# Mutating a nanobody against the phosphocarrier protein HPr

The target was the phosphocarrier protein HPr from Vibrio breoganii.

Target sequence: MKKFQDVVIGDANGLHTRPAAKLAKKASEFKSDITLFYRDGSANAKNLKDIVDLRVQGNATVALSAEGPDSEQALTDLRDLLKEA

Starting nanobody, numbered sequentially along the chain: QVQLVESGGGLVRPGGSLRLSCAASGSISRFSAMGWYRQAPGKQRELVARIFGKDTTEYADSVKGRFTISRDNAKNAVYLQMNSLKPEDTAVYYCNARRFTPEDLEYWGQGTQVTVSS

Predicted starting complex, target first:
Amino acid sequence: MKKFQDVVIGDANGLHTRPAAKLAKKASEFKSDITLFYRDGSANAKNLKDIVDLRVQGNATVALSAEGPDSEQALTDLRDLLKEA
Amino acid sequence: QVQLVESGGGLVRPGGSLRLSCAASGSISRFSAMGWYRQAPGKQRELVARIFGKDTTEYADSVKGRFTISRDNAKNAVYLQMNSLKPEDTAVYYCNARRFTPEDLEYWGQGTQVTVSS
């Protein structure tokens, strides 16, 4: 099942290496394919390098998509993770 | 300043088809997402479809299998192919474009009427 969530990033410094690593590790716990969208790019949310390369700034909105059997729980948990300051 | 211009609305019988078009003017930046929302009289505006990046699509359950969203990034345009139209699809359809940045820029069109009636 494919689900979508818009999220405002809570970290004032954006998705730099440490919060990006937390995101990738948490996303990897789910079976769903998870994609992050920012500006005119996208990233595999399970891939640290892809996330860092998006250069998501602090307080920005991003969109997440999740497609798979656990997509609803994945978005809930990842939204909560991304909102943490 | 960005303006979104919709076209393609009109009157059609149940079971018919329409194609909505929307183009952005005044901008060279690509949008993170473009999409269509609709509002029927006395109802809240609801998402119909969004497209992220090149080809990642989101649809309302009520239109899945009947409507297809697509975009042309070079033209900053988005399209909605509406097939198997029903009276309950009658609404004003609004184009939406969004660029996810710290400013979270969002733009709306003025709307185009779609009427599905015998």

Structures and outcomes alike were computed rather than measured, with each effect judged by comparing predicted interfaces.

## Round 1: D104I

The nanobody's Asp104, in CDR3, hydrogen-bonded to target Thr61, and D104I replaced it with a branched hydrocarbon. The predicted effect was strongly negative, so the starting design remained the current lead. The mutant could not be placed reliably, leaving only the inference that this position suited a polar side chain better than a hydrophobic one.

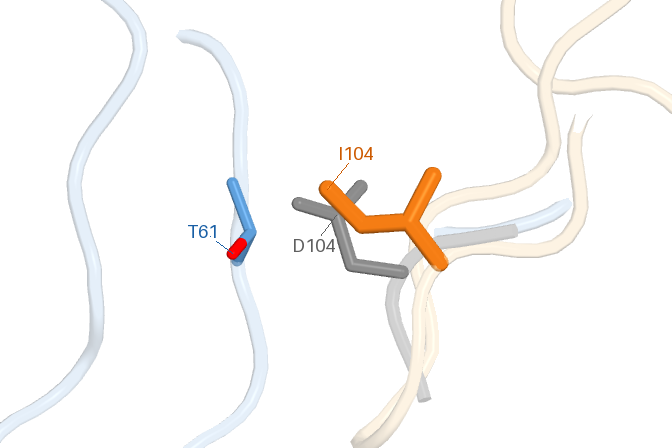
D104I beside target Thr61, with the old side chain gray, the new one orange and the target blue. In every panel, a dashed line is a polar contact in that particular model; the text goes by what most predictions agree on, which may be fewer bonds.

## Round 2: E58Q

In CDR2, E58Q swapped an acid lying against target Phe4 for its amide. The predicted effect was positive, and this became the current lead. Gln58 stayed on Phe4, where a neutral group was probably easier to bury. Elsewhere, binder Ser32 gained a main-chain hydrogen bond with target Arg39, and binder Phe100 reached target Val62. Binder Arg30 eased away from target Asp40, and binder Asp104 lost its bond to target Thr61, suggesting that this bond was dispensable.

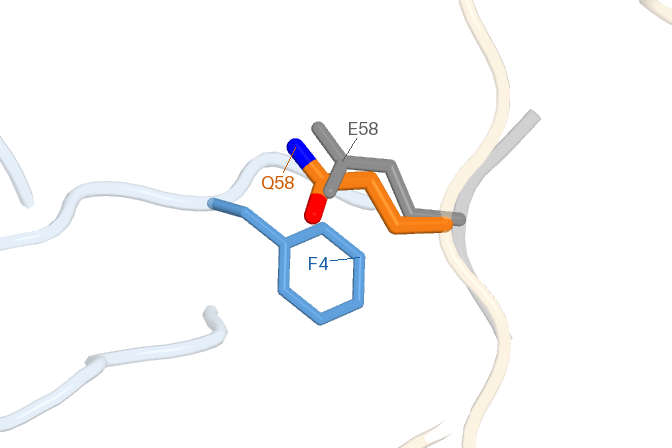
E58Q beside target Phe4.

## Round 3: F31Y

F31Y added a hydroxyl to a CDR1 ring that only grazed target Arg39 and Asp40. It had a large negative predicted effect and was dropped. Tyr31 lay against target Phe37, Asp40, Gly41 and Ser42, but binder Ser32 lost both hydrogen bonds to the backbone of target Arg39. The tyrosine seemed to have found its new contacts by pulling the nanobody out of register.

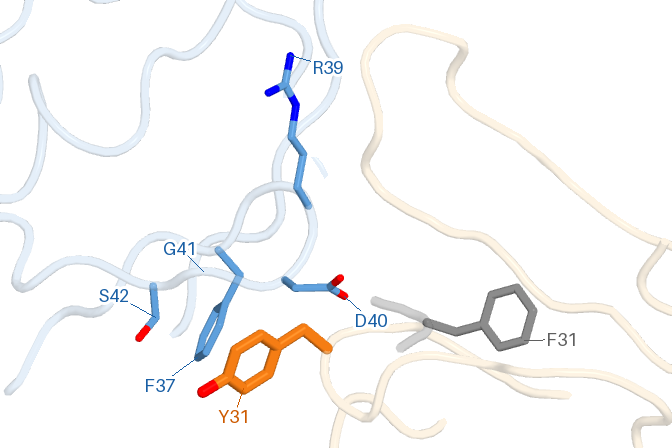
F31Y with target Phe37, Arg39, Asp40, Gly41 and Ser42, the old binder laid onto the new pose.

## Round 4: R30W+F31Y+F52I+T57Y

Binder Arg30 and Phe31 skimmed target Arg39 and Asp40. In CDR2, Phe52 rested on target Phe4, Phe37 and Ala63, while Thr57 brushed target Lys2 and Phe4. Mutating all four was strongly negative in the prediction, and the current lead stood.

Trp30 settled on target Arg39 and Asp40, Tyr31 and Tyr57 made little or no contact, and Ile52 fell short of target Ala63. The main-chain bond between binder Ser32 and target Arg39 also went. These losses may have mattered, but no single mutation could be blamed.

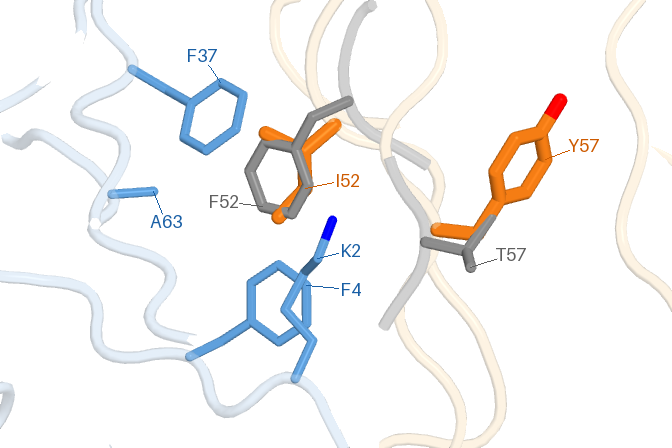
F52I and T57Y with target Lys2, Phe4, Phe37 and Ala63.

## Round 5: F31Q+T56W+T57V+F100W

Binder Phe31 and Thr57 were marginal contacts, whereas Thr56 sat on target Phe4 and Phe37. Binder Phe100 lay against target Tyr38, Thr61, Val62 and Ala63, its backbone bonded to that of target Arg39. The combined predicted effect was negative by a wide margin, and the set was discarded. No dependable pose emerged. Tryptophans at two already packed positions might have crowded the interface, though neither was tested alone.

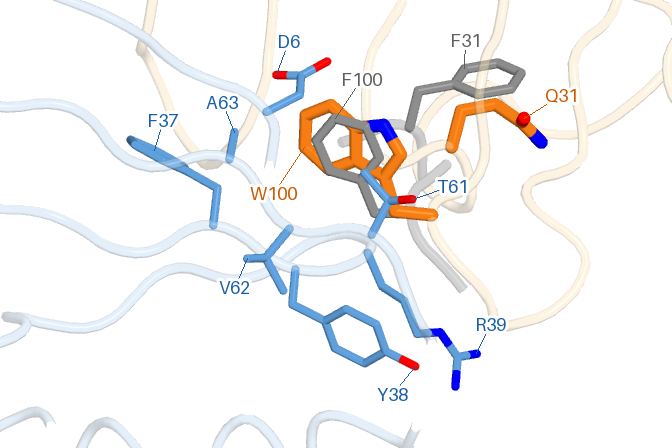
F100W and F31Q with target residues including Tyr38, Arg39, Thr61 and Ala63.

## Round 6: P102F

Pro102 in CDR3 rested on target Gln57 and Ala60, and P102F put an aromatic ring there. With a negative predicted effect, it was not kept. Phe102 held on to Gln57 but not Ala60, and binder Phe100 lost target Val62. The larger side chain probably fitted poorly enough to disturb its neighbor in the loop.

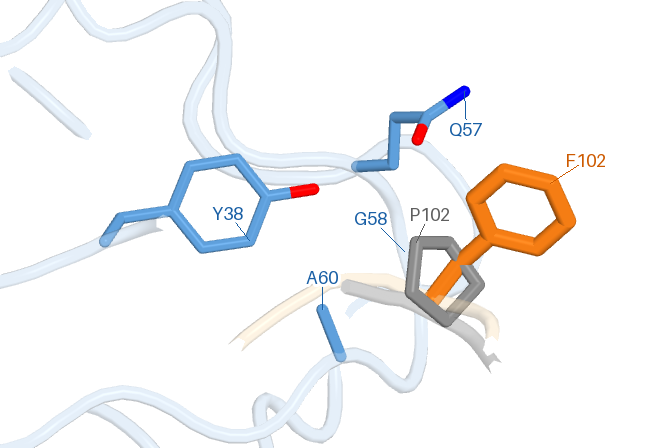
P102F with target Tyr38, Gln57, Gly58 and Ala60.

## Round 7: F52I

F52I, now alone, removed the CDR2 ring that touched target Phe4, Phe37 and Ala63. The predicted effect came out negative, so phenylalanine stayed. Ile52 met both target rings but missed Ala63, and the contacts that binder Ser32 and Phe100 had gained in round 2 disappeared. Hydrophobicity was apparently not enough without the reach and flat face of the ring.

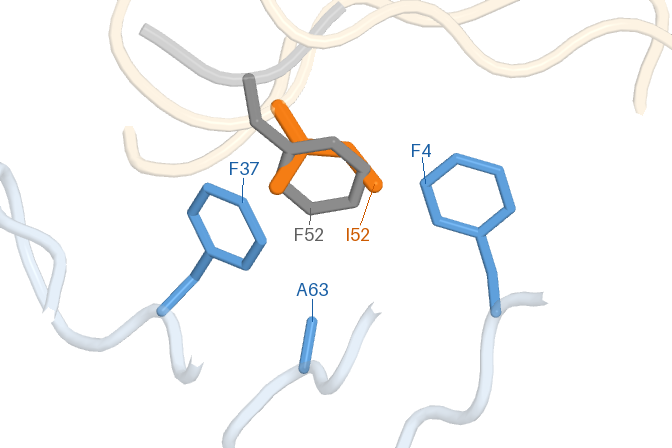
F52I with target Phe4, Phe37 and Ala63.

## Round 8: G53P

Gly53 in CDR2 had no consistent contact with the target, and G53P replaced it with proline. The mutation was positive in its predicted effect and joined E58Q in the current lead. Pro53 nestled against target Phe37, Asp40 and Gly41, while binder Ser32 added packing against target Arg39. The ring plausibly filled unused space, and it may also have stiffened the loop.

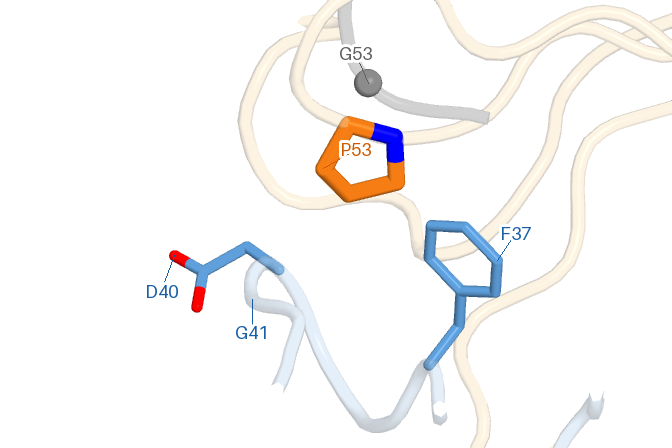
G53P with target Phe37, Asp40 and Gly41.

## Round 9: R30E+S32M+T57Y+R99I

Three of these binder residues surrounded target Arg39: Arg30 grazed it, Ser32 bonded to its backbone, and Arg99 lay against it despite their like charges. Binder Thr57 by now made a backbone hydrogen bond to target Lys2. The prediction gave a strongly negative effect, and nothing was carried forward.

None of the new residues held a lasting contact, and binder Pro53 lost target Phe37 and Gly41. Any relief of charge repulsion was presumably outweighed by the lost hydrogen bonds and packing.

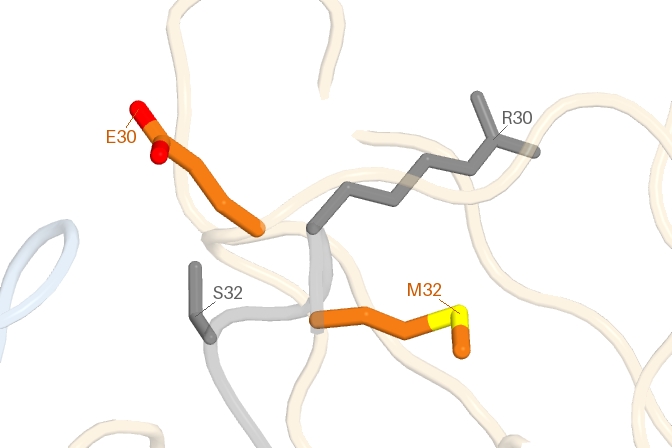
S32M and R30E, the old binder laid onto the new pose, with no target residue near enough to draw.

## Round 10: E103D

E103D shortened a CDR3 acid that had no regular partner on the target. The predicted effect was essentially neutral, and the current lead kept Glu103. Asp103 found no partner either, as might be expected when the charge was preserved and the reach reduced.

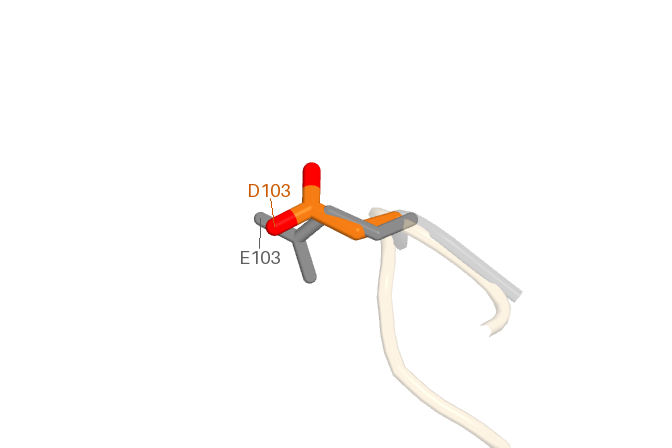
E103D, with no target residue near enough to draw.

## Round 11: P102L

P102L placed leucine where the binder's proline met target Gln57 and Ala60. Here the predicted effect was strongly negative, and proline was retained. Leu102 only skimmed target Tyr38, Gln57, Gly58 and Ala60. A compact residue seemed to fit better, although size could not be the whole story, since the larger phenylalanine had cost less.

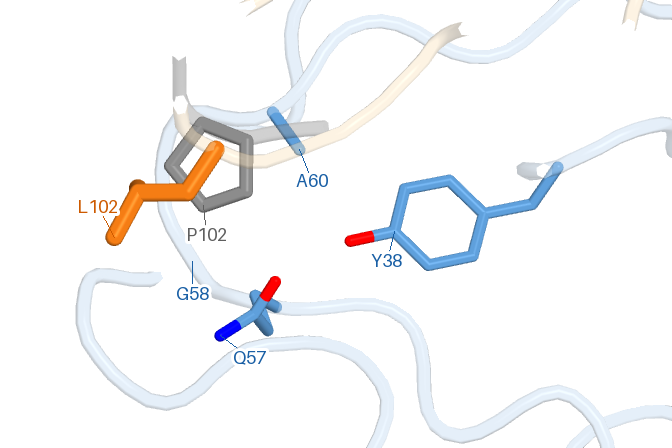
P102L with target Tyr38, Gln57, Gly58 and Ala60.

## Round 12: F52I+T57V+R98S+F100L

This set replaced the binder's interface rings Phe52 and Phe100, along with Thr57, whose backbone bonded to target Lys2, and Arg98, which formed a salt bridge with target Asp6. A large negative predicted effect ruled it out. The pose was too uncertain to read contacts from. Losing aromatic packing and a charge pair together was a plausible cause, but only F52I had been isolated.

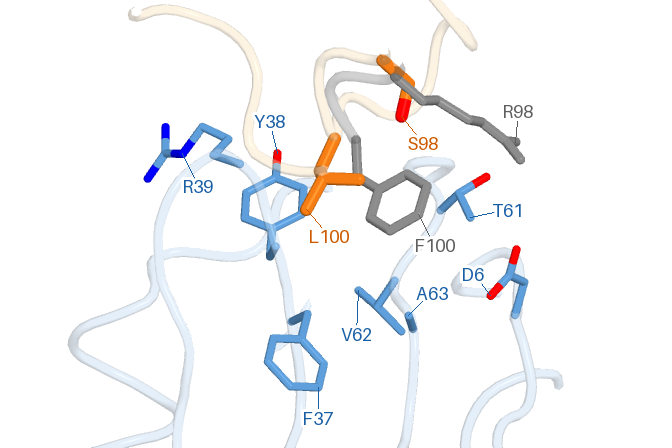
F100L and R98S laid onto the earlier design's pose, with target residues including Asp6, Tyr38, Thr61 and Ala63.

## Round 13: F31Y+F52W+K54L+P102L

Binder Phe31 lightly touched target Arg39 and Asp40, as binder Lys54 did target Ser42. Binder Phe52 lay on target Phe4, Phe37 and Ala63, and Pro102 on target Gln57 and Ala60. Together the mutations had a strongly negative predicted effect and were set aside.

Tyr31 and Leu54 both reached target Phe37, Trp52 kept only target Phe4, and Leu102 moved onto target Asn59 and Ala60. Binder Ser32 lost its hold on target Arg39. This echoed round 3, suggesting again that fresh contacts did not compensate for the backbone pairing.

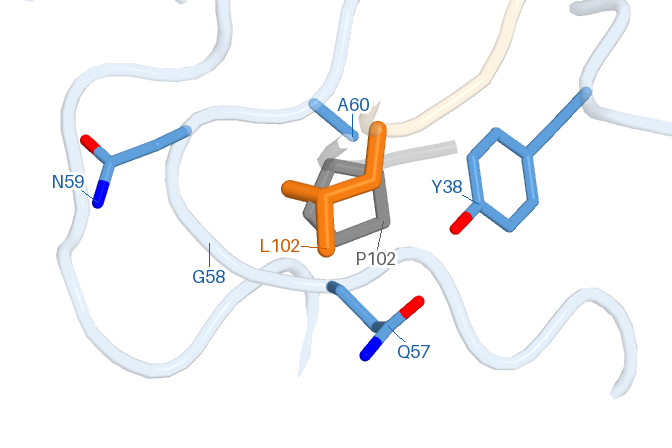
P102L with target Tyr38, Gln57, Gly58, Asn59 and Ala60.

## Round 14: S29H+S32T+R50S+T57I

Binder Ser29 brushed target Asp40, Ser32 and Thr57 hydrogen-bonded to target Arg39 and Lys2 respectively, and Arg50 paired with target Asp6. The predicted effect of replacing them was heavily negative, leaving the current lead in place.

Thr32 preserved the serine's bonds and also touched target Phe37. His29 and Ser50, however, made no stable contact, and Ile57 lost the bond to Lys2. The missing salt bridge was a reasonable suspect, though its share could not be separated.

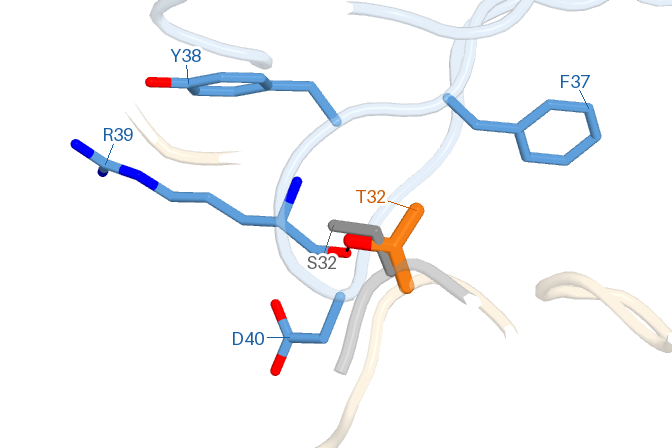
S32T with target Phe37, Tyr38, Arg39 and Asp40.

## Round 15: T101S

T101S took a methyl group from a CDR3 residue that leaned on target Arg39. The prediction showed no appreciable effect, and the mutation was not adopted in this round. Ser101 made only glancing contact with target Tyr38, Arg39 and Ala60, and binder Pro102 slipped off Ala60. Neither lost contact appeared to contribute much.

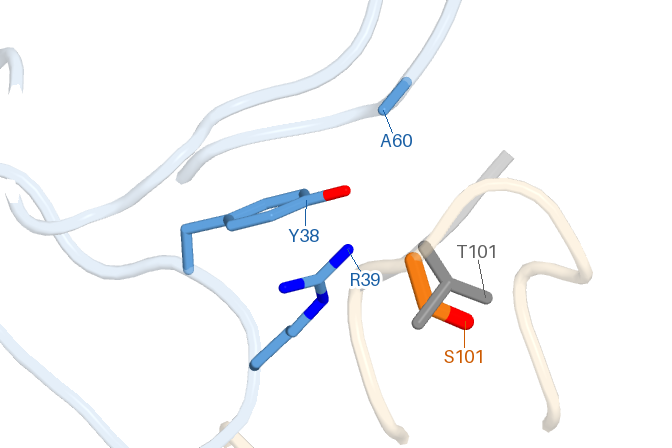
T101S with target Tyr38, Arg39 and Ala60.

## Round 16: S32G

Ser32 in CDR1 lay against target Arg39 and bonded to its backbone through both main chain and hydroxyl. S32G removed the side chain. The predicted effect was sharply negative, so serine stayed. Gly32 retained only the main-chain bond, which implied that the side chain's bond and packing mattered, although glycine's flexibility may have added to the cost.

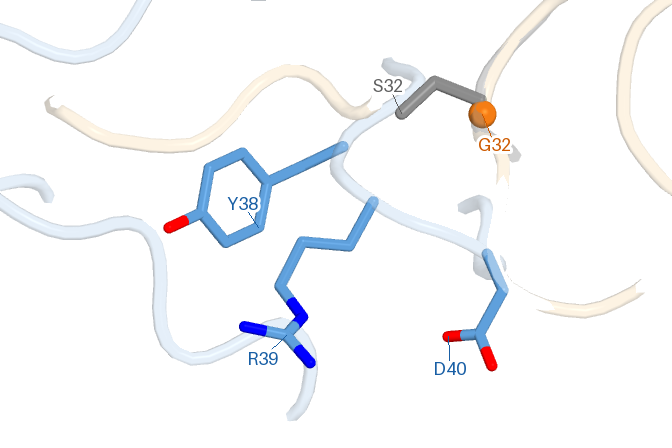
S32G with target Tyr38, Arg39 and Asp40.

## Round 17: M34L+T56V+T101S+P102A

Binder Met34 had no persistent target contact. Thr56 sat on target Phe4 and Phe37, Thr101 on target Arg39, and Pro102 on target Gln57 and Ala60. The combination had a positive predicted effect, and all four mutations entered the current lead.

Leu34 stayed off the target, Val56 kept both rings, Ser101 made only light contact, and Ala102 retained Gln57. No new packing explained the gain. Valine, with a methyl in place of threonine's hydroxyl, may have suited the aromatic patch, but only T101S had been tried alone, with a neutral result.

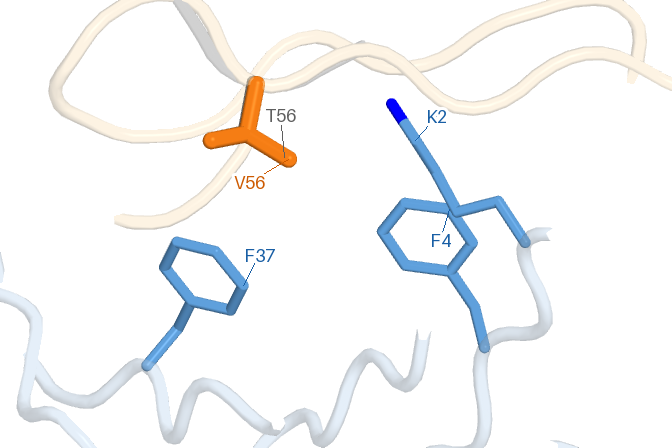
T56V with target Lys2, Phe4 and Phe37.

## Round 18: S101M

S101M lengthened a CDR3 side chain that just reached target Tyr38, Arg39, Ala60 and Thr61. Its predicted effect was negligible, and the current lead was unchanged. Met101 merely grazed Tyr38, Ala60 and Thr61, apparently finding no pocket to fill.

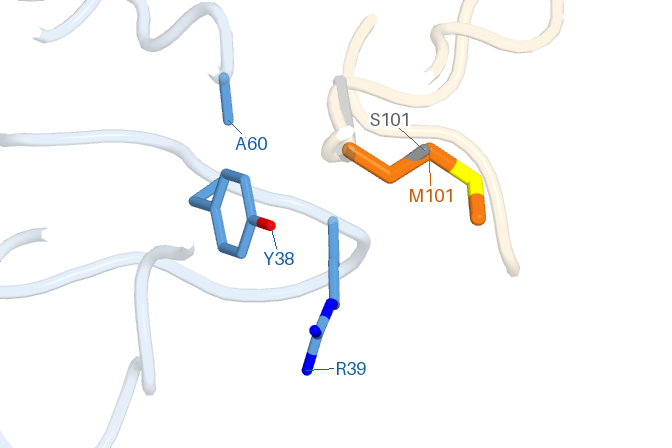
S101M with target Tyr38, Arg39 and Ala60.

## What the predictions favored

The best design carried M34L+G53P+T56V+E58Q+T101S+P102A. Its interface was confidently modelled, and the overall predicted effect relative to the start was strongly positive.

Final sequence: QVQLVESGGGLVRPGGSLRLSCAASGSISRFSALGWYRQAPGKQRELVARIFPKDVTQYADSVKGRFTISRDNAKNAVYLQMNSLKPEDTAVYYCNARRFSAEDLEYWGQGTQVTVSS

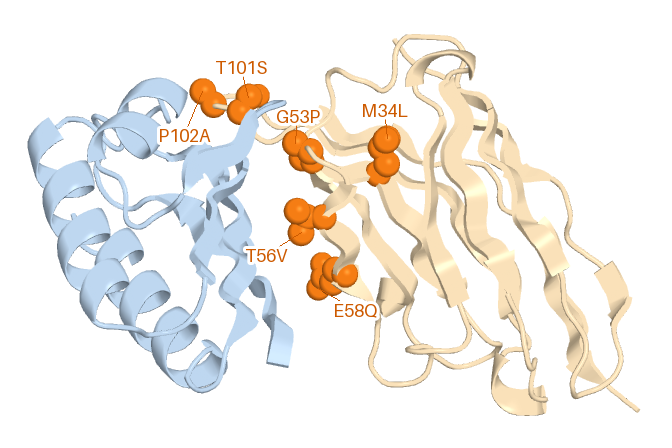
The final complex, with the target pale blue, the binder pale orange and side chains that differ from the start as orange spheres.

Around target Phe4 and Phe37, the predictions favored a close-fitting, uncharged CDR2 surface: phenylalanine at 52, proline at 53 and glutamine at 58, with valine at 56 supported only in combination. The backbone of target Arg39 was held by binder Ser32, where a small hydroxyl-bearing side chain seemed to matter, and by binder Phe100, whose ring lay on target Thr61, Val62 and Ala63. Binder Arg50 and Arg98 supplied positive charge opposite target Asp6. Those arginines and Phe100 looked worth keeping, though they were changed only alongside other residues.

Elsewhere in CDR3, the predictions preferred a compact residue at 102 and aspartate over isoleucine at 104, while 101 and 103 tolerated the changes tried. They argued against tyrosine at binder position 31, glycine at 32, isoleucine at 52, leucine or phenylalanine at 102, and extra contacts gained at the expense of the hydrogen bonds to target Arg39.